# Fitting a minibinder to an Enterococcus nucleotidase

The site on this Enterococcus nucleotidase posed a mixed chemical problem. A strand edge offered backbone hydrogen bonds, nearby loops carried aromatic rings, and the flanking helices were rich in charged side chains. A binder had to cover the nonpolar surfaces while compensating the polar groups it took out of water. All structures and binding changes described here came from a computational model's predictions, and none was measured.

Target sequence: MEIIAIDIDGTLTGNELECQLYSKWLGRKIKPSELTDYDVTKVLGMTKEFEKLKWLENAFYFYKNVEIDEIATKKIMEIASGYDHVIIMTKRFGWSSTVTSEWLDTHNIRYDKLVCTNEYSKMLFLDAYGITGIVEDNPYLTREIKNCRKGIKTYLVERPYNSVDDCDVYIKGSF

Starting minibinder, 63 residues: MKLKKARRRRGDKEIEIIWPTFSEEDFKALEEELRRKGKSPAEIALTILMNRIDNALSAQLPR

This is the structural model for those sequences.
């Protein structure tokens, strides 16, 4: 049985609304090309506490309104068609599950399960769900999987903060 | 940590939604882990708060 886990933020979504929010929070224009680390606090001049507070304030608005990455999503759905089961696996919190599933429905994303990890590492869920492939934007996660879970095929959507060396398959996206 | 499940209709089929939930022992363990990792007191407090809010809000999701 082949089971694929698909991330949402940065994978099915682009960086435009994200950067609009960062621009408002920091009082200067932030472009997607400036997101050169997956952990934006390392490149944008905000603390972890500030980031957490701002996301707490803005999460629902973002989940409802974030733009789909059409180029990446088309390729991801083609890849997923080769798998027996599709799990959307997100670090979003469980409270977001309704707005999240509505967003997925609006964008015609085919899936069988939605797993919200509440910011826990996805590594904790991979074995429990028998994941054999994972689609992400997070190079730290795909590196860890390559080191510790060699049976899982890693697909990474190209973003300014990752590279072809961080995965088994590199996917073109919009940025 | 324990996992909760709910089902949601999507057209003529159902999807399963899964998320973690926390006992008070789980919250204490999370706080200790974050402190061991060197997280600031403010980051710890916010992380615990976000999960307590989630416990309360997600408990209302249909099973």
């Amino acid at each position: 049985m082949e089971i694929i886990a698909i991330d949402i933020d940065g994978t099915l979504t682009g960086n435009e609304l994200e950067c609009q929010l960062y621009s408002k929070w920091l009082g200067r224009k932030i472009k997607p090309s400036e997101l050169t680390d997956y952990d934006v606090t390392k490149v944008l001049g905000m603390t972890k506490e500030f980031e957490k507070l701002k996301w707490l304030e803005n999460a629902f608005y973002f989940y409802k309104n974030v733009e789909i990455d059409e180029i990446a999503t088309k390729k991801i759905m083609e890849i997923a068609s080769g798998y027996d089961h599709v799990i959307i696996m997100t670090k979003r919190f469980g409270w977001s599950s309704t707005v999240t599933s509505e967003w997925l429905d609006t964008h015609n994303i085919r899936y069988d399960k939605l797993v919200c990890t509440n910011e826990y590492s996805k590594m904790l869920f991979l074995d429990a769900y028998g994941i054999t492939g994972i689609v992400e934007d997070n190079p730290y996660l795909t590196r860890e999987i390559k080191n510790c879970r060699k049976g899982i095929k890693t697909y990474l959507v190209e973003r300014p903060y990752n590279s072809v060396d961080d995965c088994d398959v590199y996917i073109k996206g919009s940025f | 940590m324990k996992l909760k499940k709910a089902r949601r209709r999507r057209g003529d089929k159902e999807i399963e939604i899964i998320w973690p939930t926390f006992s008070e022992e789980d919250f204490k363990a999370l706080e200790e882990e974050l402190r061991r990792k060197g997280k600031s007191p403010a980051e710890i407090a916010l992380t615990i708060l976000m999960n307590r809010i989630d416990n309360a809000l997600s408990a209302q999701l249909p099973r």

In the starting model, the binder's second strand paired with the target backbone from D112 to C116. Its first strand reached the target helix bearing T98 and D105, and its second helix lay across the target surface from E49 to W95. Each round changed the parent, meaning the best design up to that point, and was compared with it.

## The second strand and the following loop

Round 1 changed I to R at position 17, in the second strand, and predicted binding was far weaker. I17 had rested against target S97 and L114; with arginine, the model found no reliable placement for the binder. A long, charged side chain probably suited this partly nonpolar spot poorly. I17 was kept.

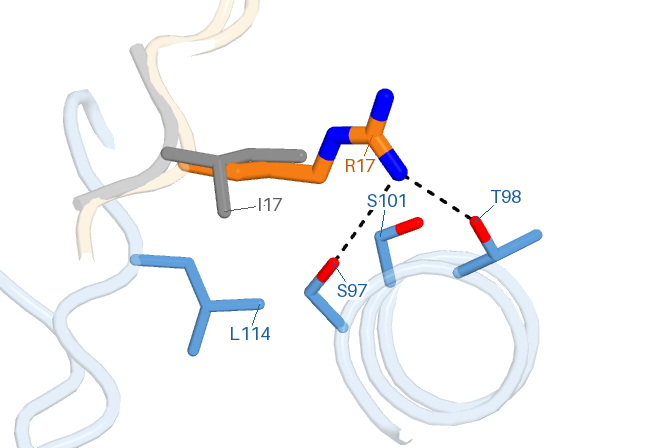
I to R at position 17, with the old side chain gray, the new one orange, and target S97, T98, S101 and L114 blue. Throughout, dashed lines are the polar contacts of just the one model drawn; the discussion ignores those that don't recur across predictions.

In round 2, W to N at position 19 made the design far less likely to bind, by the model. This second-strand tryptophan had lain against target G94, and the variant had no dependable pose. Glycine leaves its backbone accessible to a flat ring, a fit that small, polar asparagine presumably could not reproduce. The parent stood.

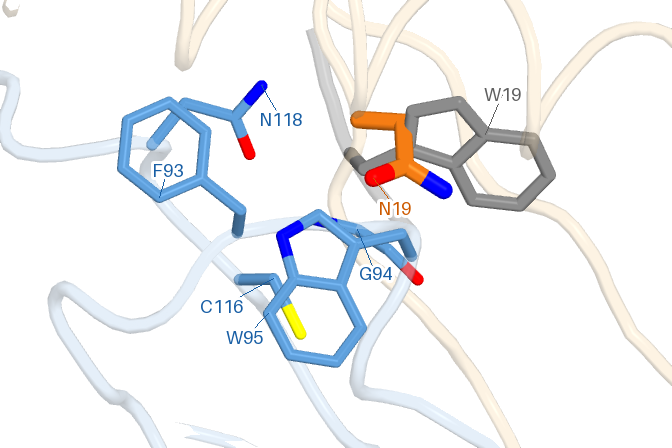
W to N at position 19, laid onto the parent's pose near target F93, G94 and W95.

Round 3 tried F to N at position 22, which was expected to hurt severely. From the loop after the strand, F22 had contacted target Y120, whereas the variant could not be placed with confidence. The result suggested that nonpolar contact between the rings helped secure this end of the strand, and phenylalanine stayed.

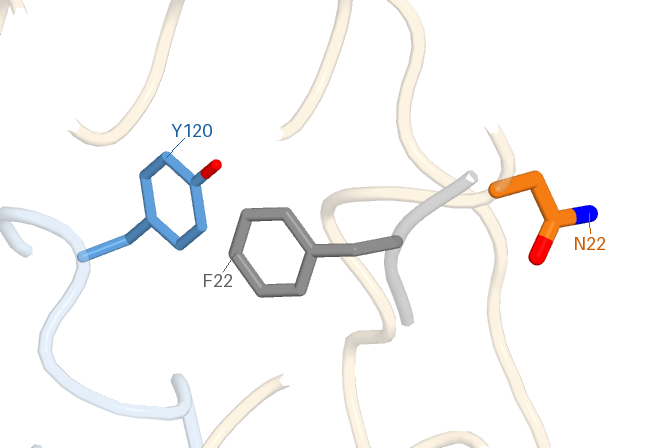
F to N at position 22, beside target Y120.

## Against the target's helices

Round 4, R to K at position 10 in the first strand, left predicted binding about the same. Like arginine, lysine lay against target D105, formed a salt bridge with it and hydrogen-bonded to the backbone of target I109. Only the contact with target Y111 disappeared, apparently at little cost. With no gain, the change was not carried forward.

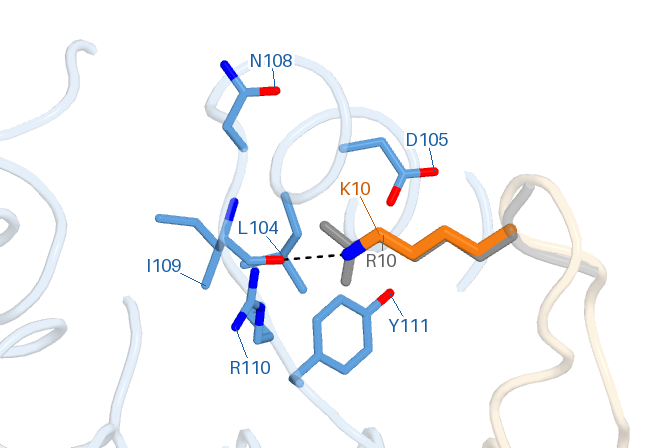
R to K at position 10, with target D105, I109 and Y111.

In round 5, L to E at position 46 was expected to reduce affinity sharply. L46, on the second helix, had nestled among target E49, K52 and L53, and its replacement left no trustworthy complex. Leucine can cover both another leucine and the hydrocarbon stems of charged residues. Glutamate probably weakened that cover while bringing a like charge close to target E49, and it was discarded.

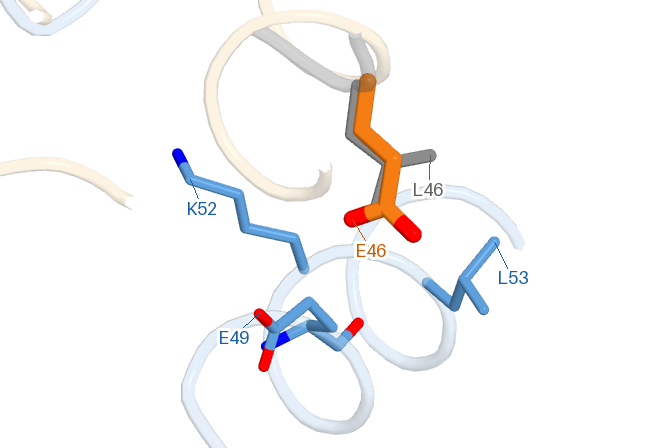
L to E at position 46, overlaid on the parent's pose with target E49, K52 and L53.

Round 6 changed R to Q at position 8, in the first strand, and was inferior by the score. R8 had hydrogen-bonded to target S101 and the T98 backbone, and formed a salt bridge with target E102. Glutamine only grazed T98 and S101. Nearby, binder R10 gained a hydrogen bond to target S101 but lost its contacts with I109 and Y111, while binder I15 lost touch with target D112. The shorter, neutral side chain seemed unable to sustain the original network, so R8 remained.

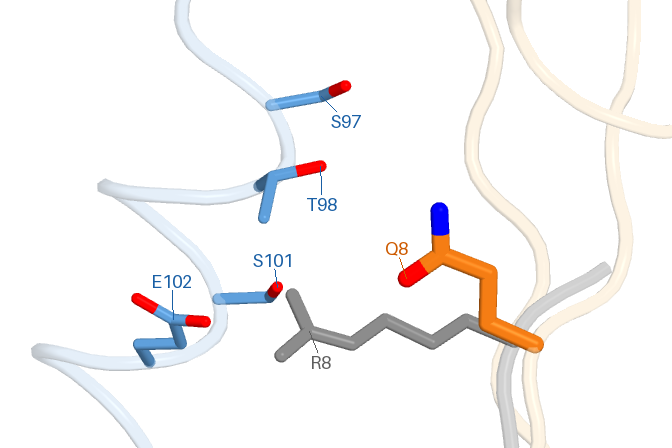
R to Q at position 8, facing target T98, S101 and E102.

With R to T at position 8 in round 7, predicted binding was much weaker. The model gave no reliable arrangement to compare with arginine's contacts at target T98, S101 and E102. Threonine generally suits strands, so its short reach and lack of charge were the likelier problems. The change was dropped.

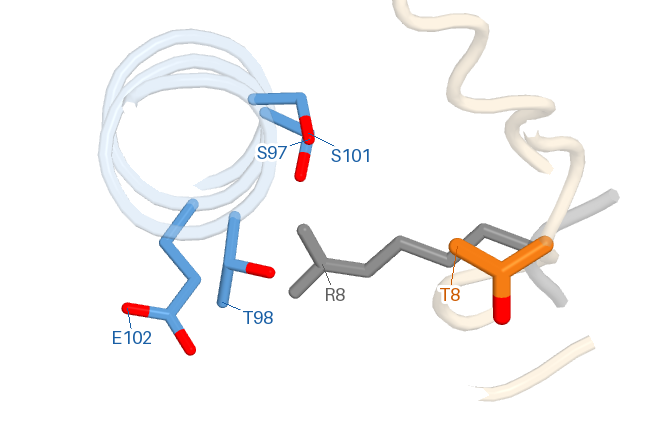
R to T at position 8, set on the parent's pose beside target T98, S101 and E102.

Round 8, R to N at position 8, was far inferior by the score. The binder again lacked a credible pose, and arginine was retained. Every replacement tried here removed the positive charge, but glutamine, the longest, did the least harm. That pattern suggested that reach toward the target helix mattered, perhaps alongside charge.

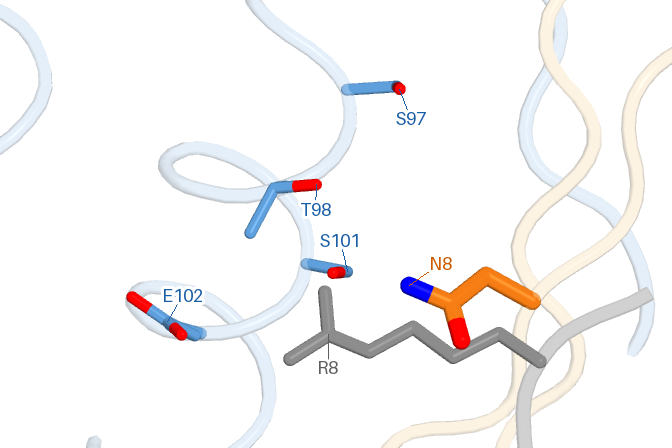
R to N at position 8, superimposed on the parent's pose with target T98, S101 and E102.

Round 9 changed E to Y at position 43, in the second helix, and predicted binding was stronger. Glutamate had touched target K48 and K52 without forming a salt bridge. Tyrosine kept those contacts and added target E49, while binder M50 gained contact with target L56. The ring plausibly covered the stems of the charged residues better, and removing a negative charge near E49 may also have helped. This design became the parent.

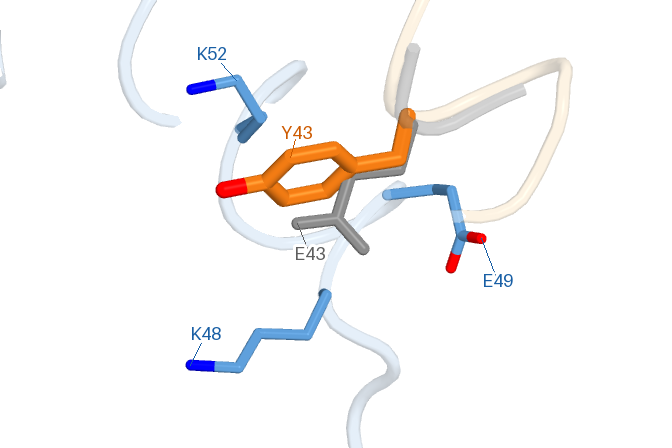
E to Y at position 43, against target K48, E49 and K52.

## Polar contacts across the site

In round 10, E to Y at position 16 made the design less likely to bind, by the model. E16, in the second strand, had lain along target K113 and formed a salt bridge with it. Tyrosine lost both interactions, although its backbone hydrogen-bonded to target D112 as well as L114. Unlike the glutamate at position 43, this one had a charge partner, which probably explained the different outcome. E16 was kept.

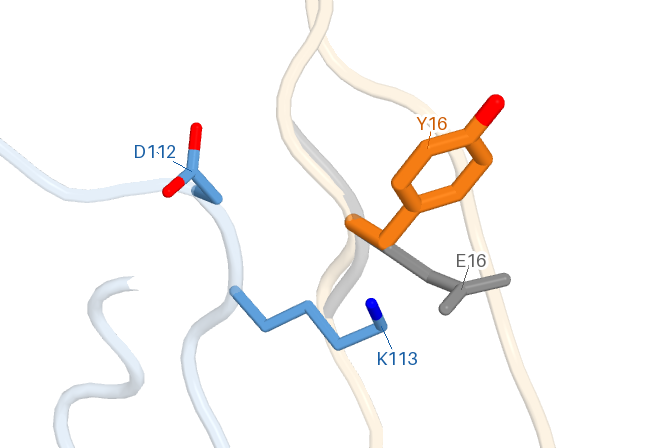
E to Y at position 16, next to target D112 and K113.

Round 11 tried S to K at position 40, in the loop before the second helix, and was expected neither to help nor to hurt. Serine's hydrogen bond to target E49 gave way to simple packing against that residue. No salt bridge appeared despite the opposite charges, and the exchange seemed roughly even. Serine stayed.

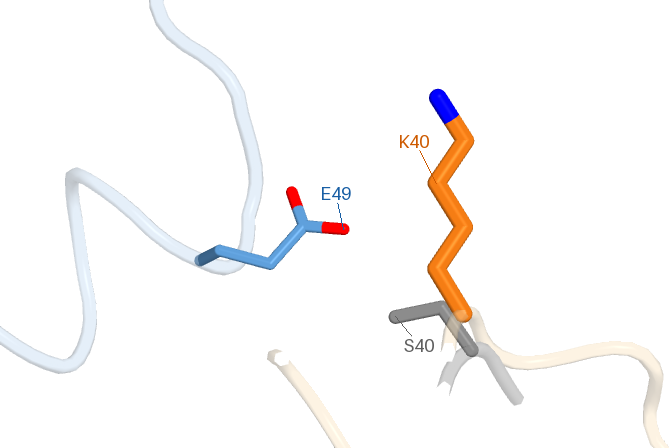
S to K at position 40, near target E49.

For round 12, D to S at position 54 was expected to reduce affinity greatly. From the second helix, D54 had fitted against target F93, G94 and W95, hydrogen-bonding to the backbone of the latter two and to target N118. The serine variant had no convincing placement. A carboxylate can accept hydrogen bonds from several directions, and a shorter, neutral hydroxyl probably could not span those partners. Aspartate was retained.

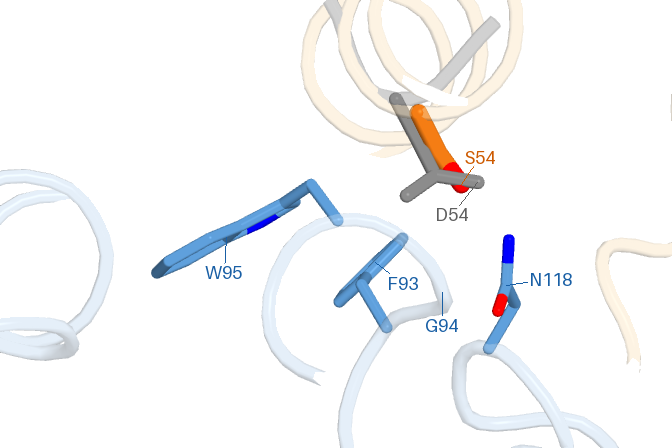
D to S at position 54, laid onto the parent's pose among target F93, G94, W95 and N118.

Round 13, R to I at position 10, came out about level by the score. Isoleucine still touched target D105 but gave up the salt bridge, the hydrogen bond to target I109 and the contact with target Y111. Together with the lysine result, this suggested that those interactions added little net benefit, perhaps because water could satisfy the polar groups equally well. The parent kept R10.

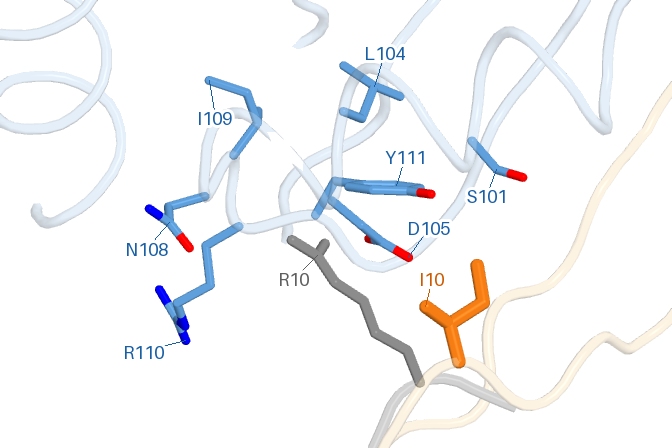
R to I at position 10, with target D105, I109 and Y111.

## Packing along the binder's helices and second strand

Round 14 changed A to L at position 42, early in the second helix, and was expected to enhance affinity. Both residues contacted target E49, though leucine offered more surface. Elsewhere, binder F22, L30 and T47 all gained contact with target E119. The benefit may have come from fuller local packing or a subtle settling of the binder; the contacts did not distinguish these. L42 joined Y43 in the new parent.

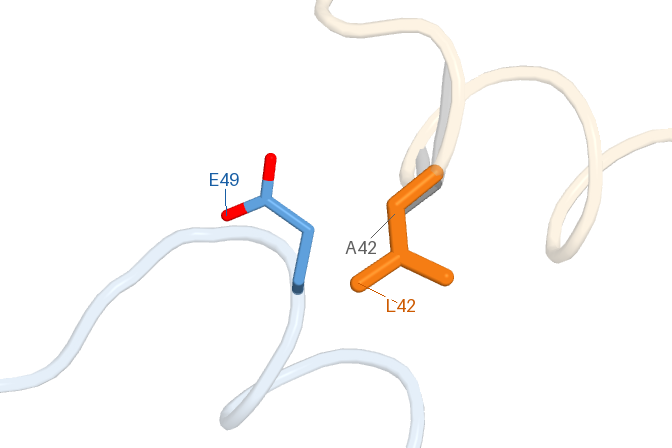
A to L at position 42, beside target E49.

After I to V at position 17 in round 15, predicted binding was essentially unchanged. Valine kept the contact with target L114 but no longer reached S97, and binder E16 lost its backbone hydrogen bond to target D112. Set against the arginine result, this implied that a branched, nonpolar side chain mattered more than its exact size. Isoleucine remained.

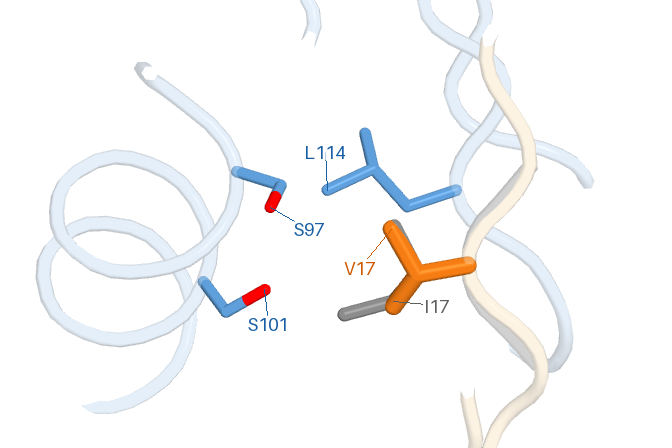
I to V at position 17, with target S97, S101 and L114.

Round 16, M to R at position 50 in the second helix, left the design far less likely to bind, by the model. Methionine had sat among target K52, L56 and F93. Arginine kept the latter two, hydrogen-bonded to target N118 and formed a salt bridge with target E119, but the binder shifted. Binder L3, R10 and K13 gained contacts with target Y120, S101 and Y111, respectively, while binder M1 left target Y120 and F125, and R10 stopped packing against D105. The new polar bonds apparently did not repay the shift and the cost of a charge in a largely nonpolar patch. M50 stayed.

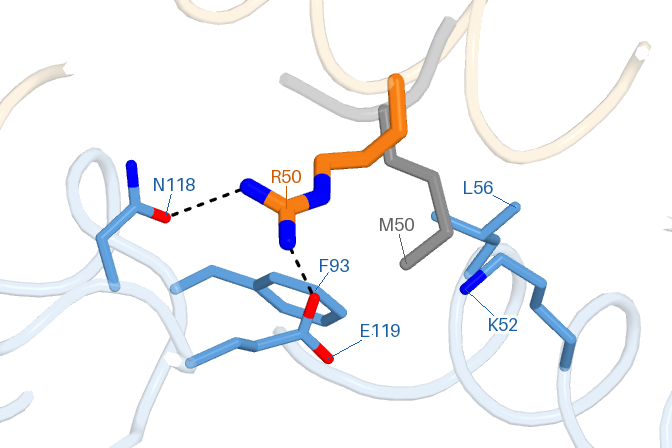
M to R at position 50, among target K52, L56, F93, N118 and E119.

In round 17, I to M at position 15 was expected to have little effect on affinity. Either side chain on the second strand lay against target Y111 and D112. Binder R10 traded its contacts with target I109 and Y111 for hydrogen bonds to N108 and the D105 backbone, and binder K13 lost a salt bridge to target D112. This region seemed to tolerate some rearrangement, and the parent was unchanged.

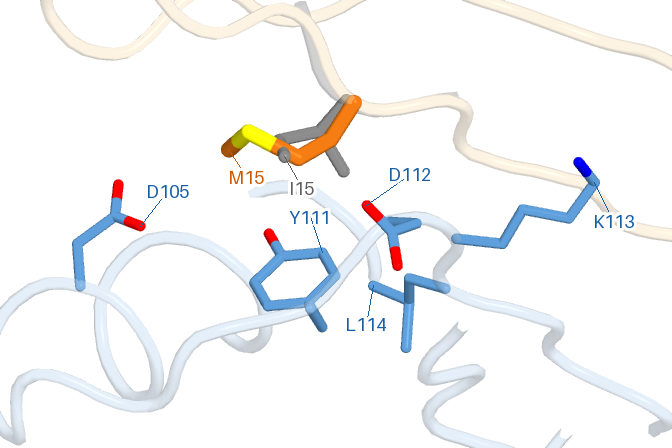
I to M at position 15, near target Y111 and D112.

Round 18 changed L to K at position 30, in the first helix, and was comparable to the parent by the score. Leucine had rested on target E119, which lysine scarcely reached. Binder F22 and N51 also lost their contacts with E119, and binder I17 lost target S97. These contacts thus appeared dispensable, which cautioned against crediting round 14 to E119 alone. The change was not adopted.

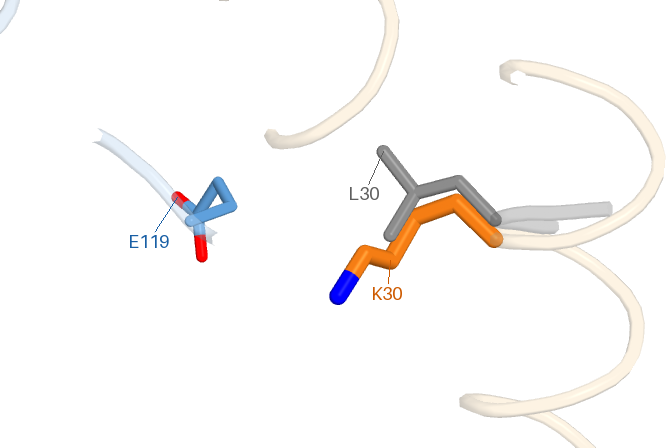
L to K at position 30, beside target E119.

## The whole interface

The best design overall came from round 14 and carried E to Y at position 43 and A to L at position 42. Its predicted binding was far stronger than that of the starting design, and its interface was modelled with confidence.

Final sequence: MKLKKARRRRGDKEIEIIWPTFSEEDFKALEEELRRKGKSPLYIALTILMNRIDNALSAQLPR

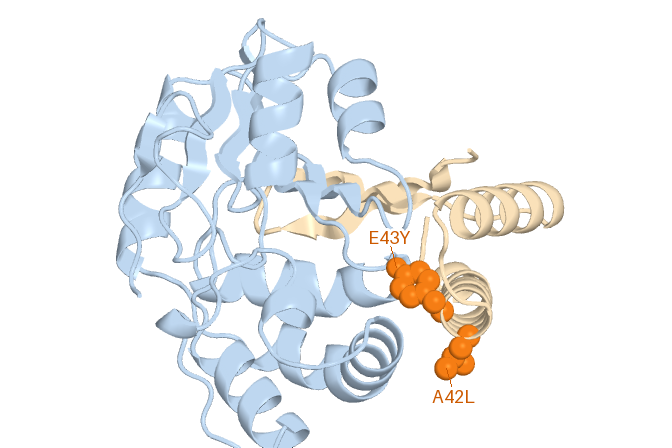
The final complex, with the target pale blue, the binder pale orange and the side chains that differ from the start shown as orange spheres.

The predictions favored a binder strand paired with the target's strand edge, carrying a branched nonpolar residue at 17 and glutamate at 16 opposite target K113. They also favored aromatic rings at binder positions 19 and 22, against target G94 and Y120, although only asparagine was tried in their place. Position 8 did best with arginine's long reach; its salt bridge was absent from the final model, where a hydrogen bond to target T98 remained.

On the binder's second helix, the model preferred leucine at 42 and tyrosine at 43 against the charged target helix, nonpolar side chains at 46 and 50, and aspartate at 54 facing the backbone of target G94 and W95. Binder positions 10, 15, 30 and 40 tolerated the changes tried. The predictions argued against putting charge at 17, 46 or 50, placing small polar residues at 8, 19, 22 or 54, and trading the acid at 16 for a ring.